The starting design was a nanobody modelled against the gamma subunit of a bacterial glutaconyl-CoA decarboxylase, where it lay across a set of strands and their adjoining loops. All structures and outcomes described here are computational predictions, and none has been tested experimentally.

Target sequence: MSMEITAPMPGKIAGITVSVGNQVKEEDEVIIMDAMKMEISVYAPGAGTVKEIKVKVGDSVNEGQVLAILE

Starting nanobody: EVQLVESGGGLVQPGGSLRLSCAASGFPISKYVMSWVRQAPGKGLEWIGRISTKGVKRYNPSLKSLVTISRDNSKNTLYLQMNSLRAEDTATYYCAREDPVNYGLAYWGQGTTVTVSS

This is the structural model for those sequences.
């Protein structure tokens, strides 16, 4: 089943470290966010293959917003 | 117990260079995203940059030309190379570890002080 990767806080997308079709493991970095003038990682909550990336670098996001889908 | 200990700070003349070290214990430095942050006297925290578990480096754009982050996994040590130092780079410099469970910079060192003055 799919898993959602969500933003842990409001911020701006600073980087995307994976592409659709990439395999990831739990706690792999998937997205980098610019929050409070720092860059922080958003991590995979479990293993899977990247199905969809719903954001682009530069997008502003809210806490809980779905950023990517794993399957 | 997770510990981070910065060292290498001191007095340096404008235009000079300095390499700071951050010795980590209690965890392998290669398994976590590591960051450098600084705080000038009377100012807020300023993020300098980070190195990912895969060795990918990202920097604060305002500091990118002045700094280089590296690590030596065999010594479990993070480094910050600073060049062309200016009086405005006077600050306490901290290393910090990201926490994939609790997000953000969860573990910090005590800092090492750099003073840029003639």
């Amino acid at each position: 089943m799919s898993m959602e990767i969500t933003a842990p806080m409001p911020g701006k997308i600073a980087g995307i470290t994976v592409s659709v079709g990439n395999q990831v493991k739990e706690e792999d970095e998937v997205i980098i966010m610019d929050a409070m003038k720092m860059e922080i990682s958003v991590y995979a909550p479990g293993a899977g293959t990247v199905k969809e990336i719903k954001v682009k670098v530069g997008d502003s996001v809210n806490e809980g917003q779905v950023l990517a889908i794993l399957e | 117990e997770v510990q981070l200990v910065e060292s290498g700070g001191g007095l340096v003349q404008p235009g000079g260079s300095l390499r700071l070290s951050c010795a980590a214990s209690g965890f392998p430095i290669s398994k976590y995203v590591m960051s450098w942050v600084r705080q000038a006297p009377g100012k807020g925290l300023e993020w300098i940059g980070r190195i990912s578990t895969k060795g990918v480096k990202r920097y604060n754009p305002s500091l990118k030309s002045l700094v280089t982050i590296s690590r030596d996994n065999s010594k479990n040590t993070l480094y910050l190379q600073m060049n062309s130092l200016r009086a405005e780079d006077t600050a306490t410099y901290y290393c910090a570890r990201e926490d994939p469970v609790n997000y953000g910079l969860a573990y910090w060192g005590q800092g090492t002080t750099v003073t840029v003055s003639s």

Residues are numbered sequentially along each chain, without an antibody numbering scheme. In CDR2, R50 formed a salt bridge with target E29 and a hydrogen bond to target S41, while R58 paired with target E39 and hydrogen-bonded to the backbone of target A14. Both arginines leaned on target I32, and framework residue W47 covered target M38 and E39. In CDR3, E98 hydrogen-bonded to target S41 and Y43, P100 rested against target E27 and Y43, Y103 against target P8 and Y43, and L105 against target M38.

## Candidate 1: positions 33 and 100

V33T in CDR1 together with P100V in CDR3 was predicted to diminish binding. V33 had only grazed target E29, S41 and Y43, whereas the P100 ring had sat against target E27 and Y43. The variant could not be placed reliably. Losing proline's backbone constraint may have loosened CDR3, though either mutation could have contributed. The starting design remained the parent sequence.

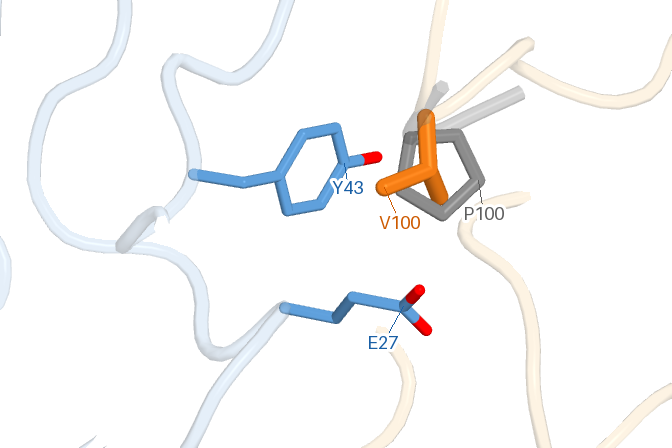
P100V beside target E27 and Y43, with the old side chain in gray, the new one in orange and target residues in blue. Only one of the repeated predictions is pictured each time, with dashes for its possible hydrogen bonds; a bond that most other predictions lack is treated as absent in the text.

## Candidate 2: positions 33 and 100

The pairing of V33P with P100G was predicted to be severely damaging, and no dependable pose emerged. Glycine removed the ring that had met target E27 and Y43 and probably made CDR3 more flexible. Proline at position 33, with no backbone amide hydrogen to donate, may also have disturbed the end of CDR1.

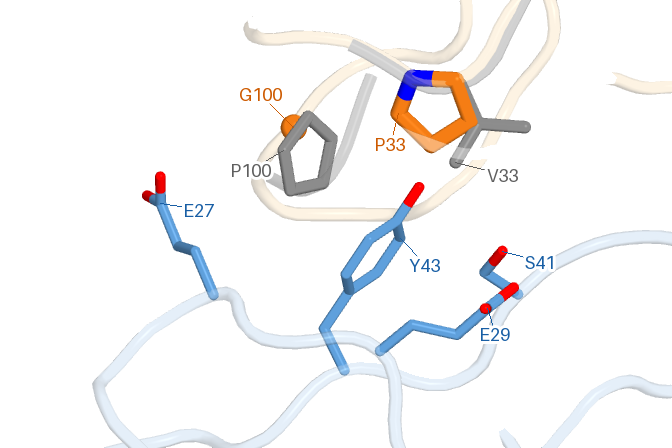
P100G and V33P laid onto the parent pose, near target E27, E29, S41 and Y43.

## Candidate 3: positions 50 and 104

With R50T in CDR2 and G104R in CDR3, the nanobody was predicted to bind more weakly. It also sat differently: T50 touched target M9, and position 104 brushed target K37 instead of I40. Threonine is too short and lacks the charge to reproduce arginine's contacts with target E29, I32 and S41, which plausibly explains the shift. Neither mutation was kept.

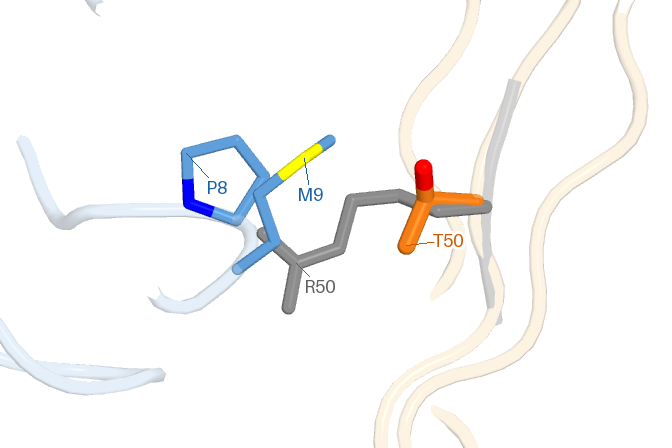
R50T near target P8 and M9, with the parent laid onto the new pose.

## Candidate 4: positions 30 and 103

S30N in CDR1 and Y103V in CDR3 were together predicted to boost binding. Position 30 had no persistent target contact before or after. At 103, valine kept the contact with target P8 and exchanged target Y43 for M9. A compact hydrophobic side chain may suit this nonpolar stretch of loop, although an indirect effect of N30 cannot be excluded. Both mutations entered the parent sequence.

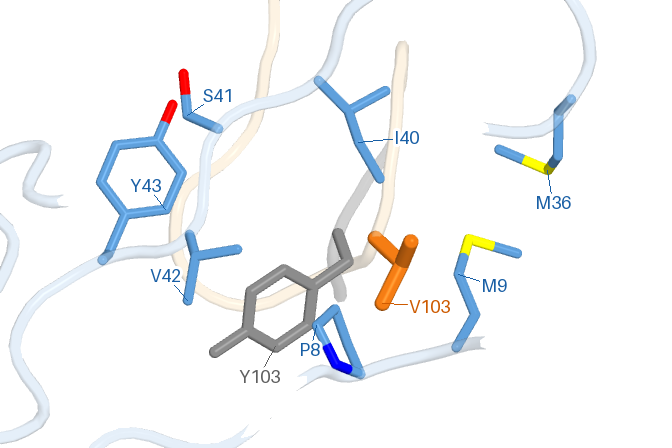
Y103V among target P8, M9, M36, I40, S41, V42 and Y43.

## Candidate 5: positions 98 and 105

The CDR3 mutations E98H and L105M were computed to be strongly unfavorable. In the parent sequence, E98 lay against target I40 and hydrogen-bonded to target Y43 and to both the backbone and side chain of target S41, while L105 touched target M38. The variant had no trustworthy pose. Histidine probably could not match the carboxylate's bonding geometry, but methionine's share was not separated.

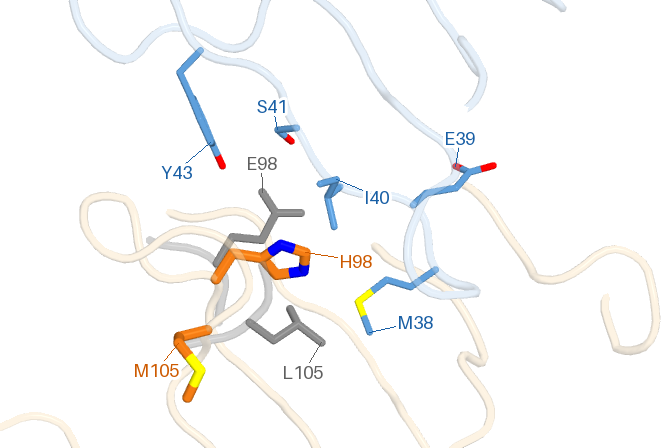
E98H and L105M superposed on the parent pose, alongside target M38, E39, I40, S41 and Y43.

## Candidate 6: positions 101 and 104

Introducing V101K and G104R into CDR3 was predicted to be advantageous. V101 had scarcely reached target E27, but lysine lay along it and formed a salt bridge. R104 replaced a glancing contact at target I40 with a hydrogen bond to the target P8 backbone, packing against target M9 and a salt bridge to target E63. Nearby, V103 gained target I40 and L105 lost target M38. Both new positive charges found acidic partners, so either could have helped, and both were carried forward.

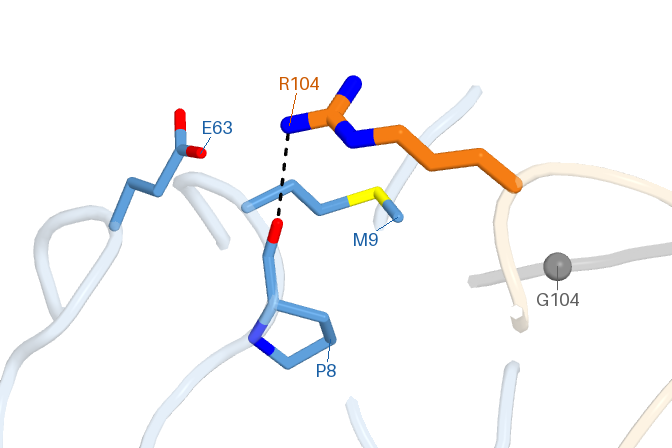
G104R with target P8, M9 and E63, the parent laid onto the new pose.

## Candidate 7: positions 50 and 104

R50G combined with R104F was predicted to diminish binding sharply. R50 had paired with target E29 and contacted target I32, E39 and S41, while R104 had reached target P8, M9 and E63. Neither replacement can form a salt bridge, and glycine offers no side chain for packing, which may be why no convincing complex formed.

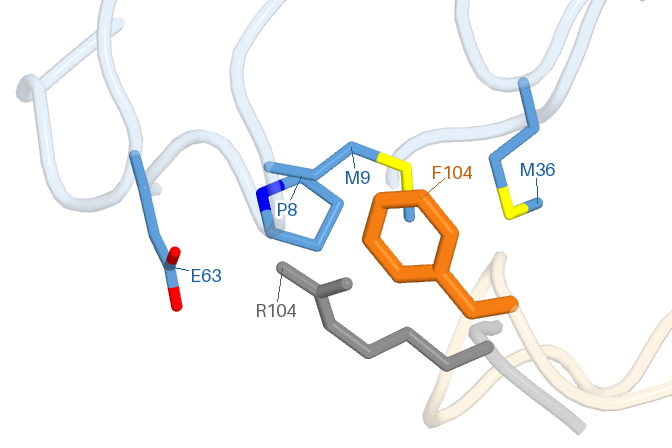
R104F overlaid on the parent pose, near target P8, M9, M36 and E63.

## Candidate 8: positions 98 and 100

The variant carrying E98R and P100G was predicted to bind far more weakly, and its placement was uncertain. A long cation replaced the carboxylate that had accepted hydrogen bonds from target S41 and Y43, and the proline ring against target E27 and Y43 was gone. Either change could have unseated CDR3.

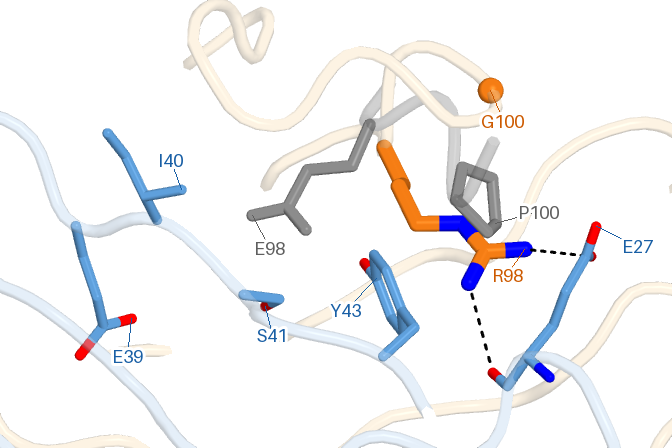
E98R and P100G with target E27, E39, I40, S41 and Y43.

## Candidate 9: positions 50 and 100

R50K with P100I was computed to be highly unfavorable, leaving no reliable pose to inspect. Lysine kept the charge but lacked the flat guanidinium group, which probably let R50 engage target E29 and S41 at once. Isoleucine kept position 100 nonpolar without restraining the backbone as proline had. Preserving general chemical character was apparently not enough for this pair.

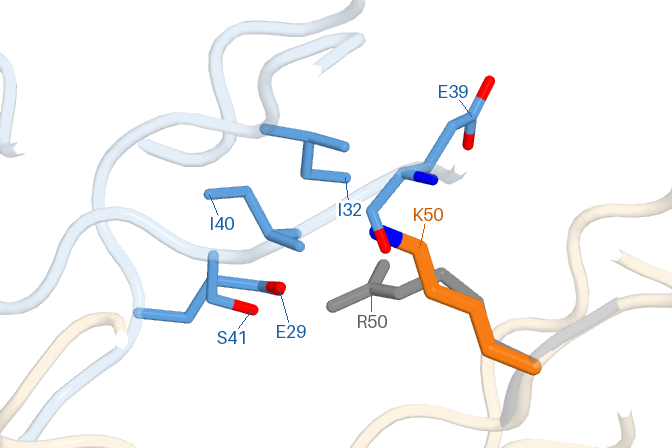
R50K set onto the parent pose, among target E29, I32, E39, I40 and S41.

## Candidate 10: positions 52 and 100

S52K in CDR2 and P100H in CDR3 were predicted to be very damaging together. S52 had made only faint contact with target E29. Lysine might in principle pair with that acid, but the complex was too uncertain to show it. Crowding at 52, or loss of the proline's fit against target E27 and Y43, could account for the result.

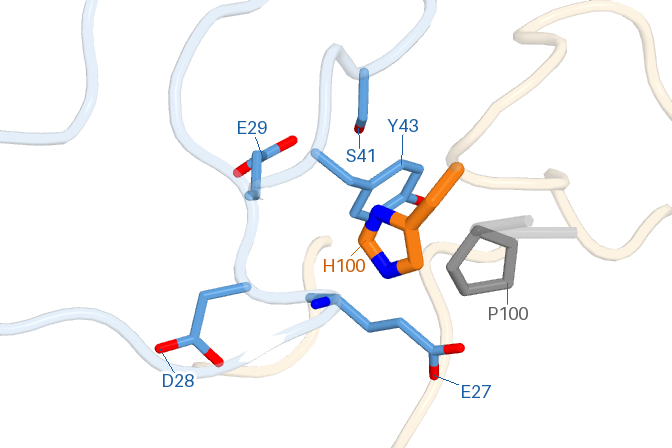
P100H laid onto the parent pose, facing target E27, D28, E29, S41 and Y43.

## Candidate 11: positions 98 and 106

The CDR3 pair E98R and A106D was predicted to diminish binding greatly, and no settled pose was found. A106 had made no lasting target contact, so the simplest reading is that reversing the charge at 98 broke the hydrogen bonds to target S41 and Y43. Aspartate might also have altered the loop's shape.

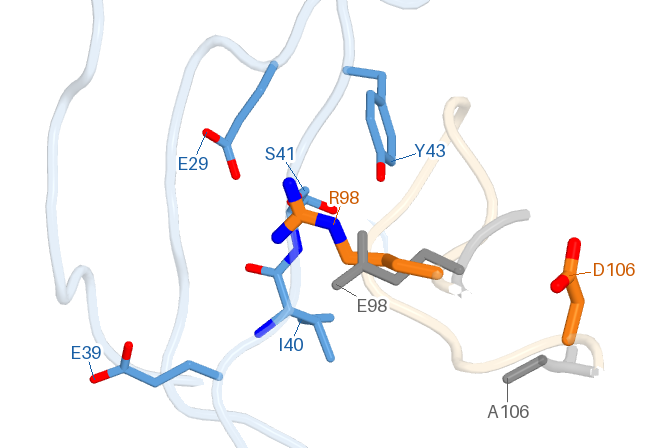
E98R and A106D placed on the parent pose, with target E29, E39, I40, S41 and Y43.

## Candidate 12: positions 100 and 103

With P100F and V103Y, the nanobody was predicted to bind much more weakly. F100 still met target E27 and Y43, and Y103 touched target P8, V42 and Y43 where valine had touched P8 and I40. E98 gained packing against target Y43 and L105 regained target M38, but K101 no longer lay along target E27 and R104 lost target P8 and M9. The two aromatic rings seem to have rearranged CDR3 at their neighbors' expense.

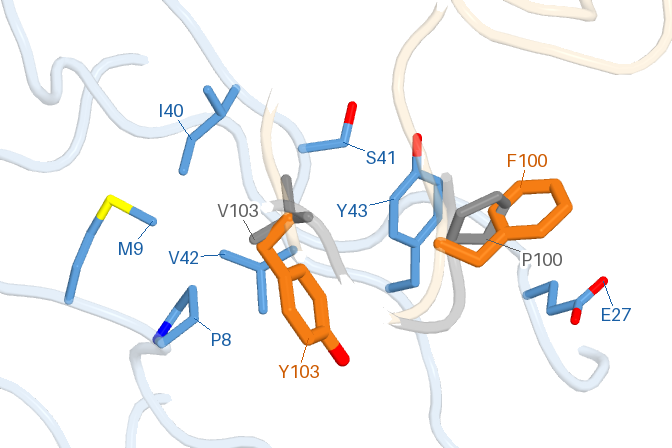
V103Y and P100F with target P8, M9, E27, I40, S41, V42 and Y43.

## Candidate 13: positions 34 and 104

M34I in CDR1 together with the reversion R104G was computed to be favorable. Position 34 made no sustained target contact in either form, and glycine gave up arginine's interactions with target P8, M9 and E63 for a light touch on target I40. The contacts do not explain the gain. Better packing within the nanobody or a more relaxed CDR3 backbone are possibilities. This candidate became the parent sequence.

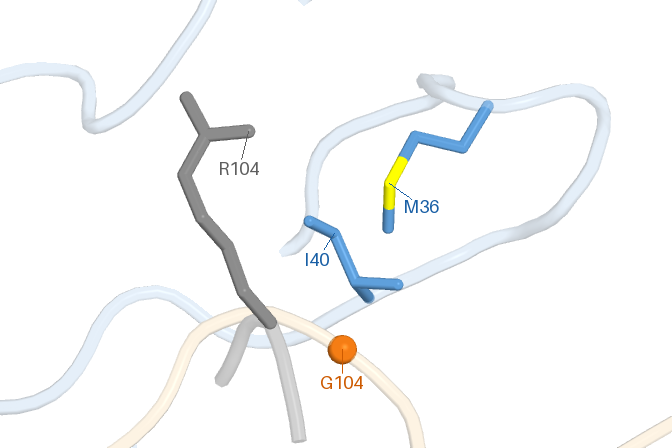
R104G near target M36 and I40, with the previous parent laid onto the new pose.

## Candidate 14: positions 52 and 101

S52T and K101I were jointly predicted to be severely damaging. Threonine skimmed target E29 much as serine had, while nearby R50 shifted its packing from target I32 to E39. Isoleucine lost lysine's salt bridge and hardly reached target E27. A hydrocarbon is a poor partner for that carboxylate, making it the likelier cause, though T52 may have contributed.

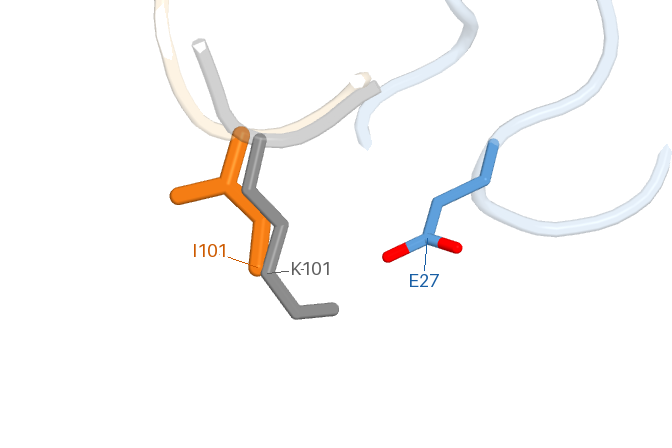
K101I opposite target E27.

## Candidate 15: positions 30 and 32

The CDR1 mutations N30S and Y32R were predicted to be tolerated, with binding essentially unchanged. Position 30 stayed out of the interface. R32 formed a salt bridge with target E27 where tyrosine had made no stable contact, and K101 gained one with target E26. The cost of stripping water from these charges may have offset their attraction. The parent sequence stayed as it was.

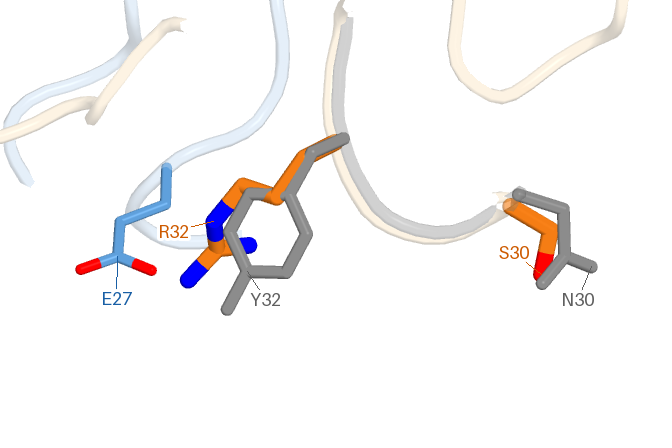
Y32R and N30S shown with target E27.

## Candidate 16: positions 103 and 104

V103I plus G104F was computed to be unfavorable. Isoleucine retained valine's contacts with target P8 and M9, and phenylalanine reached target M36 where glycine had just grazed target I40. Elsewhere, R58 lost its packing against target E39. The extra bulk may have nudged the nanobody out of its seat or strained CDR3.

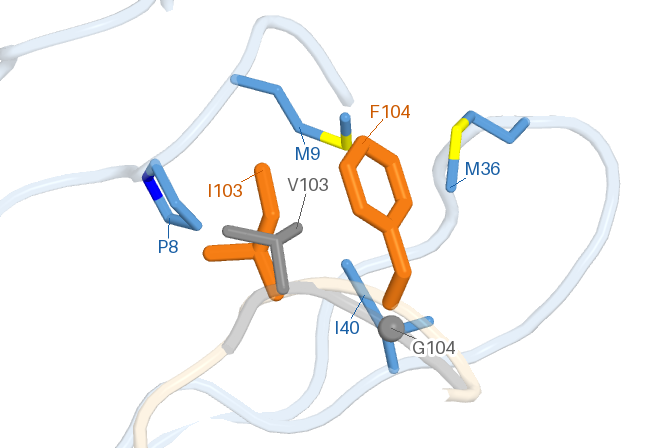
V103I and G104F beside target P8, M9, M36 and I40.

## Candidate 17: positions 98 and 105

E98L with L105M was predicted to diminish binding drastically, and the variant had no credible placement. Leucine's side chain cannot accept the hydrogen bonds that E98 took from target S41 and Y43, probably leaving those groups unsatisfied. The more flexible methionine may also have fitted target M38 less well than L105 had.

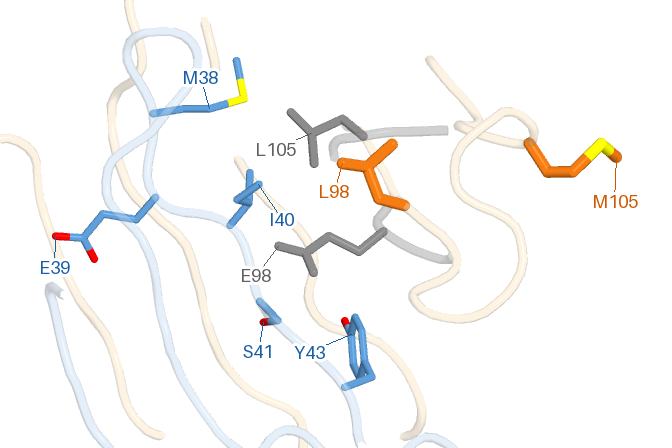
E98L and L105M mapped onto the parent pose, by target M38, E39, I40, S41 and Y43.

## Candidate 18: positions 58 and 101

The nanobody bearing R58N in CDR2 and K101D in CDR3 was predicted to bind far more weakly. R58 had contacted target A14 and I32 and paired with target E39, while K101 had paired with target E27. The new pose was unresolved, but asparagine was probably too short to stand in, and aspartate would be expected to repel target E27. Neither mutation was retained.

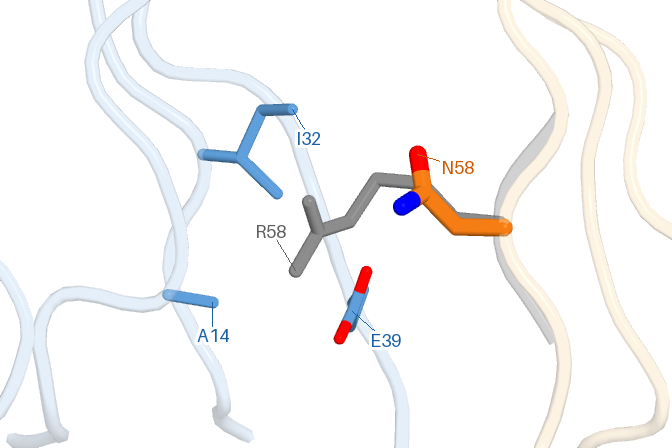
R58N laid onto the parent pose, next to target A14, I32 and E39.

## The resulting design

The best design overall was candidate 13, which differed from the start by S30N, M34I, V101K and Y103V. It was predicted to bind far more tightly than the starting nanobody, with a confidently modelled interface.

Final nanobody: EVQLVESGGGLVQPGGSLRLSCAASGFPINKYVISWVRQAPGKGLEWIGRISTKGVKRYNPSLKSLVTISRDNSKNTLYLQMNSLRAEDTATYYCAREDPKNVGLAYWGQGTTVTVSS

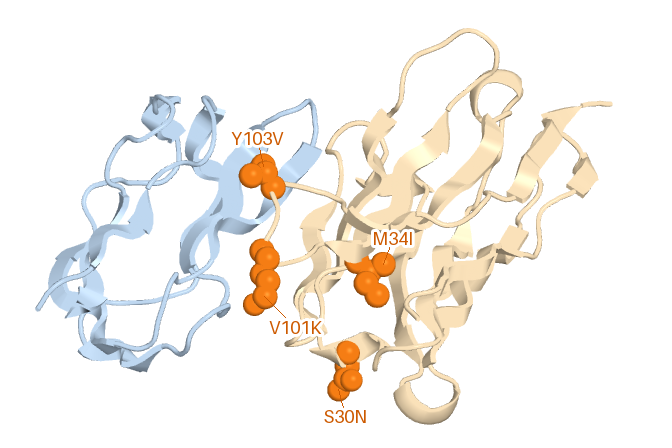
The whole final complex, with the target in pale blue, the nanobody in pale orange and side chains that differ from the start as orange spheres.

## What this target wants from a binder

The predictions favor positive side chains placed against the target's acids: R50 at target E29, R58 at target E39 and K101 at target E27. The two arginines also supply hydrogen bonds and cover target I32. Alongside them, the predictions favor glutamate at 98 to accept hydrogen bonds from target S41 and Y43, and proline at 100 against target E27 and Y43. Nonpolar contacts complete the site, with a compact valine at 103 on target P8 and M9, and W47 and L105 on target M38.

Because mutations came in pairs, these individual preferences remain inferences. Still, every candidate that replaced R50, R58, E98, P100 or K101 was predicted to bind more weakly, so those substitutions are the ones to avoid, along with extra hydrophobic bulk at 103 and 104. More salt bridges were not automatically better: the candidate with arginine at 32 brought no predicted gain, and the best design had glycine rather than arginine at 104.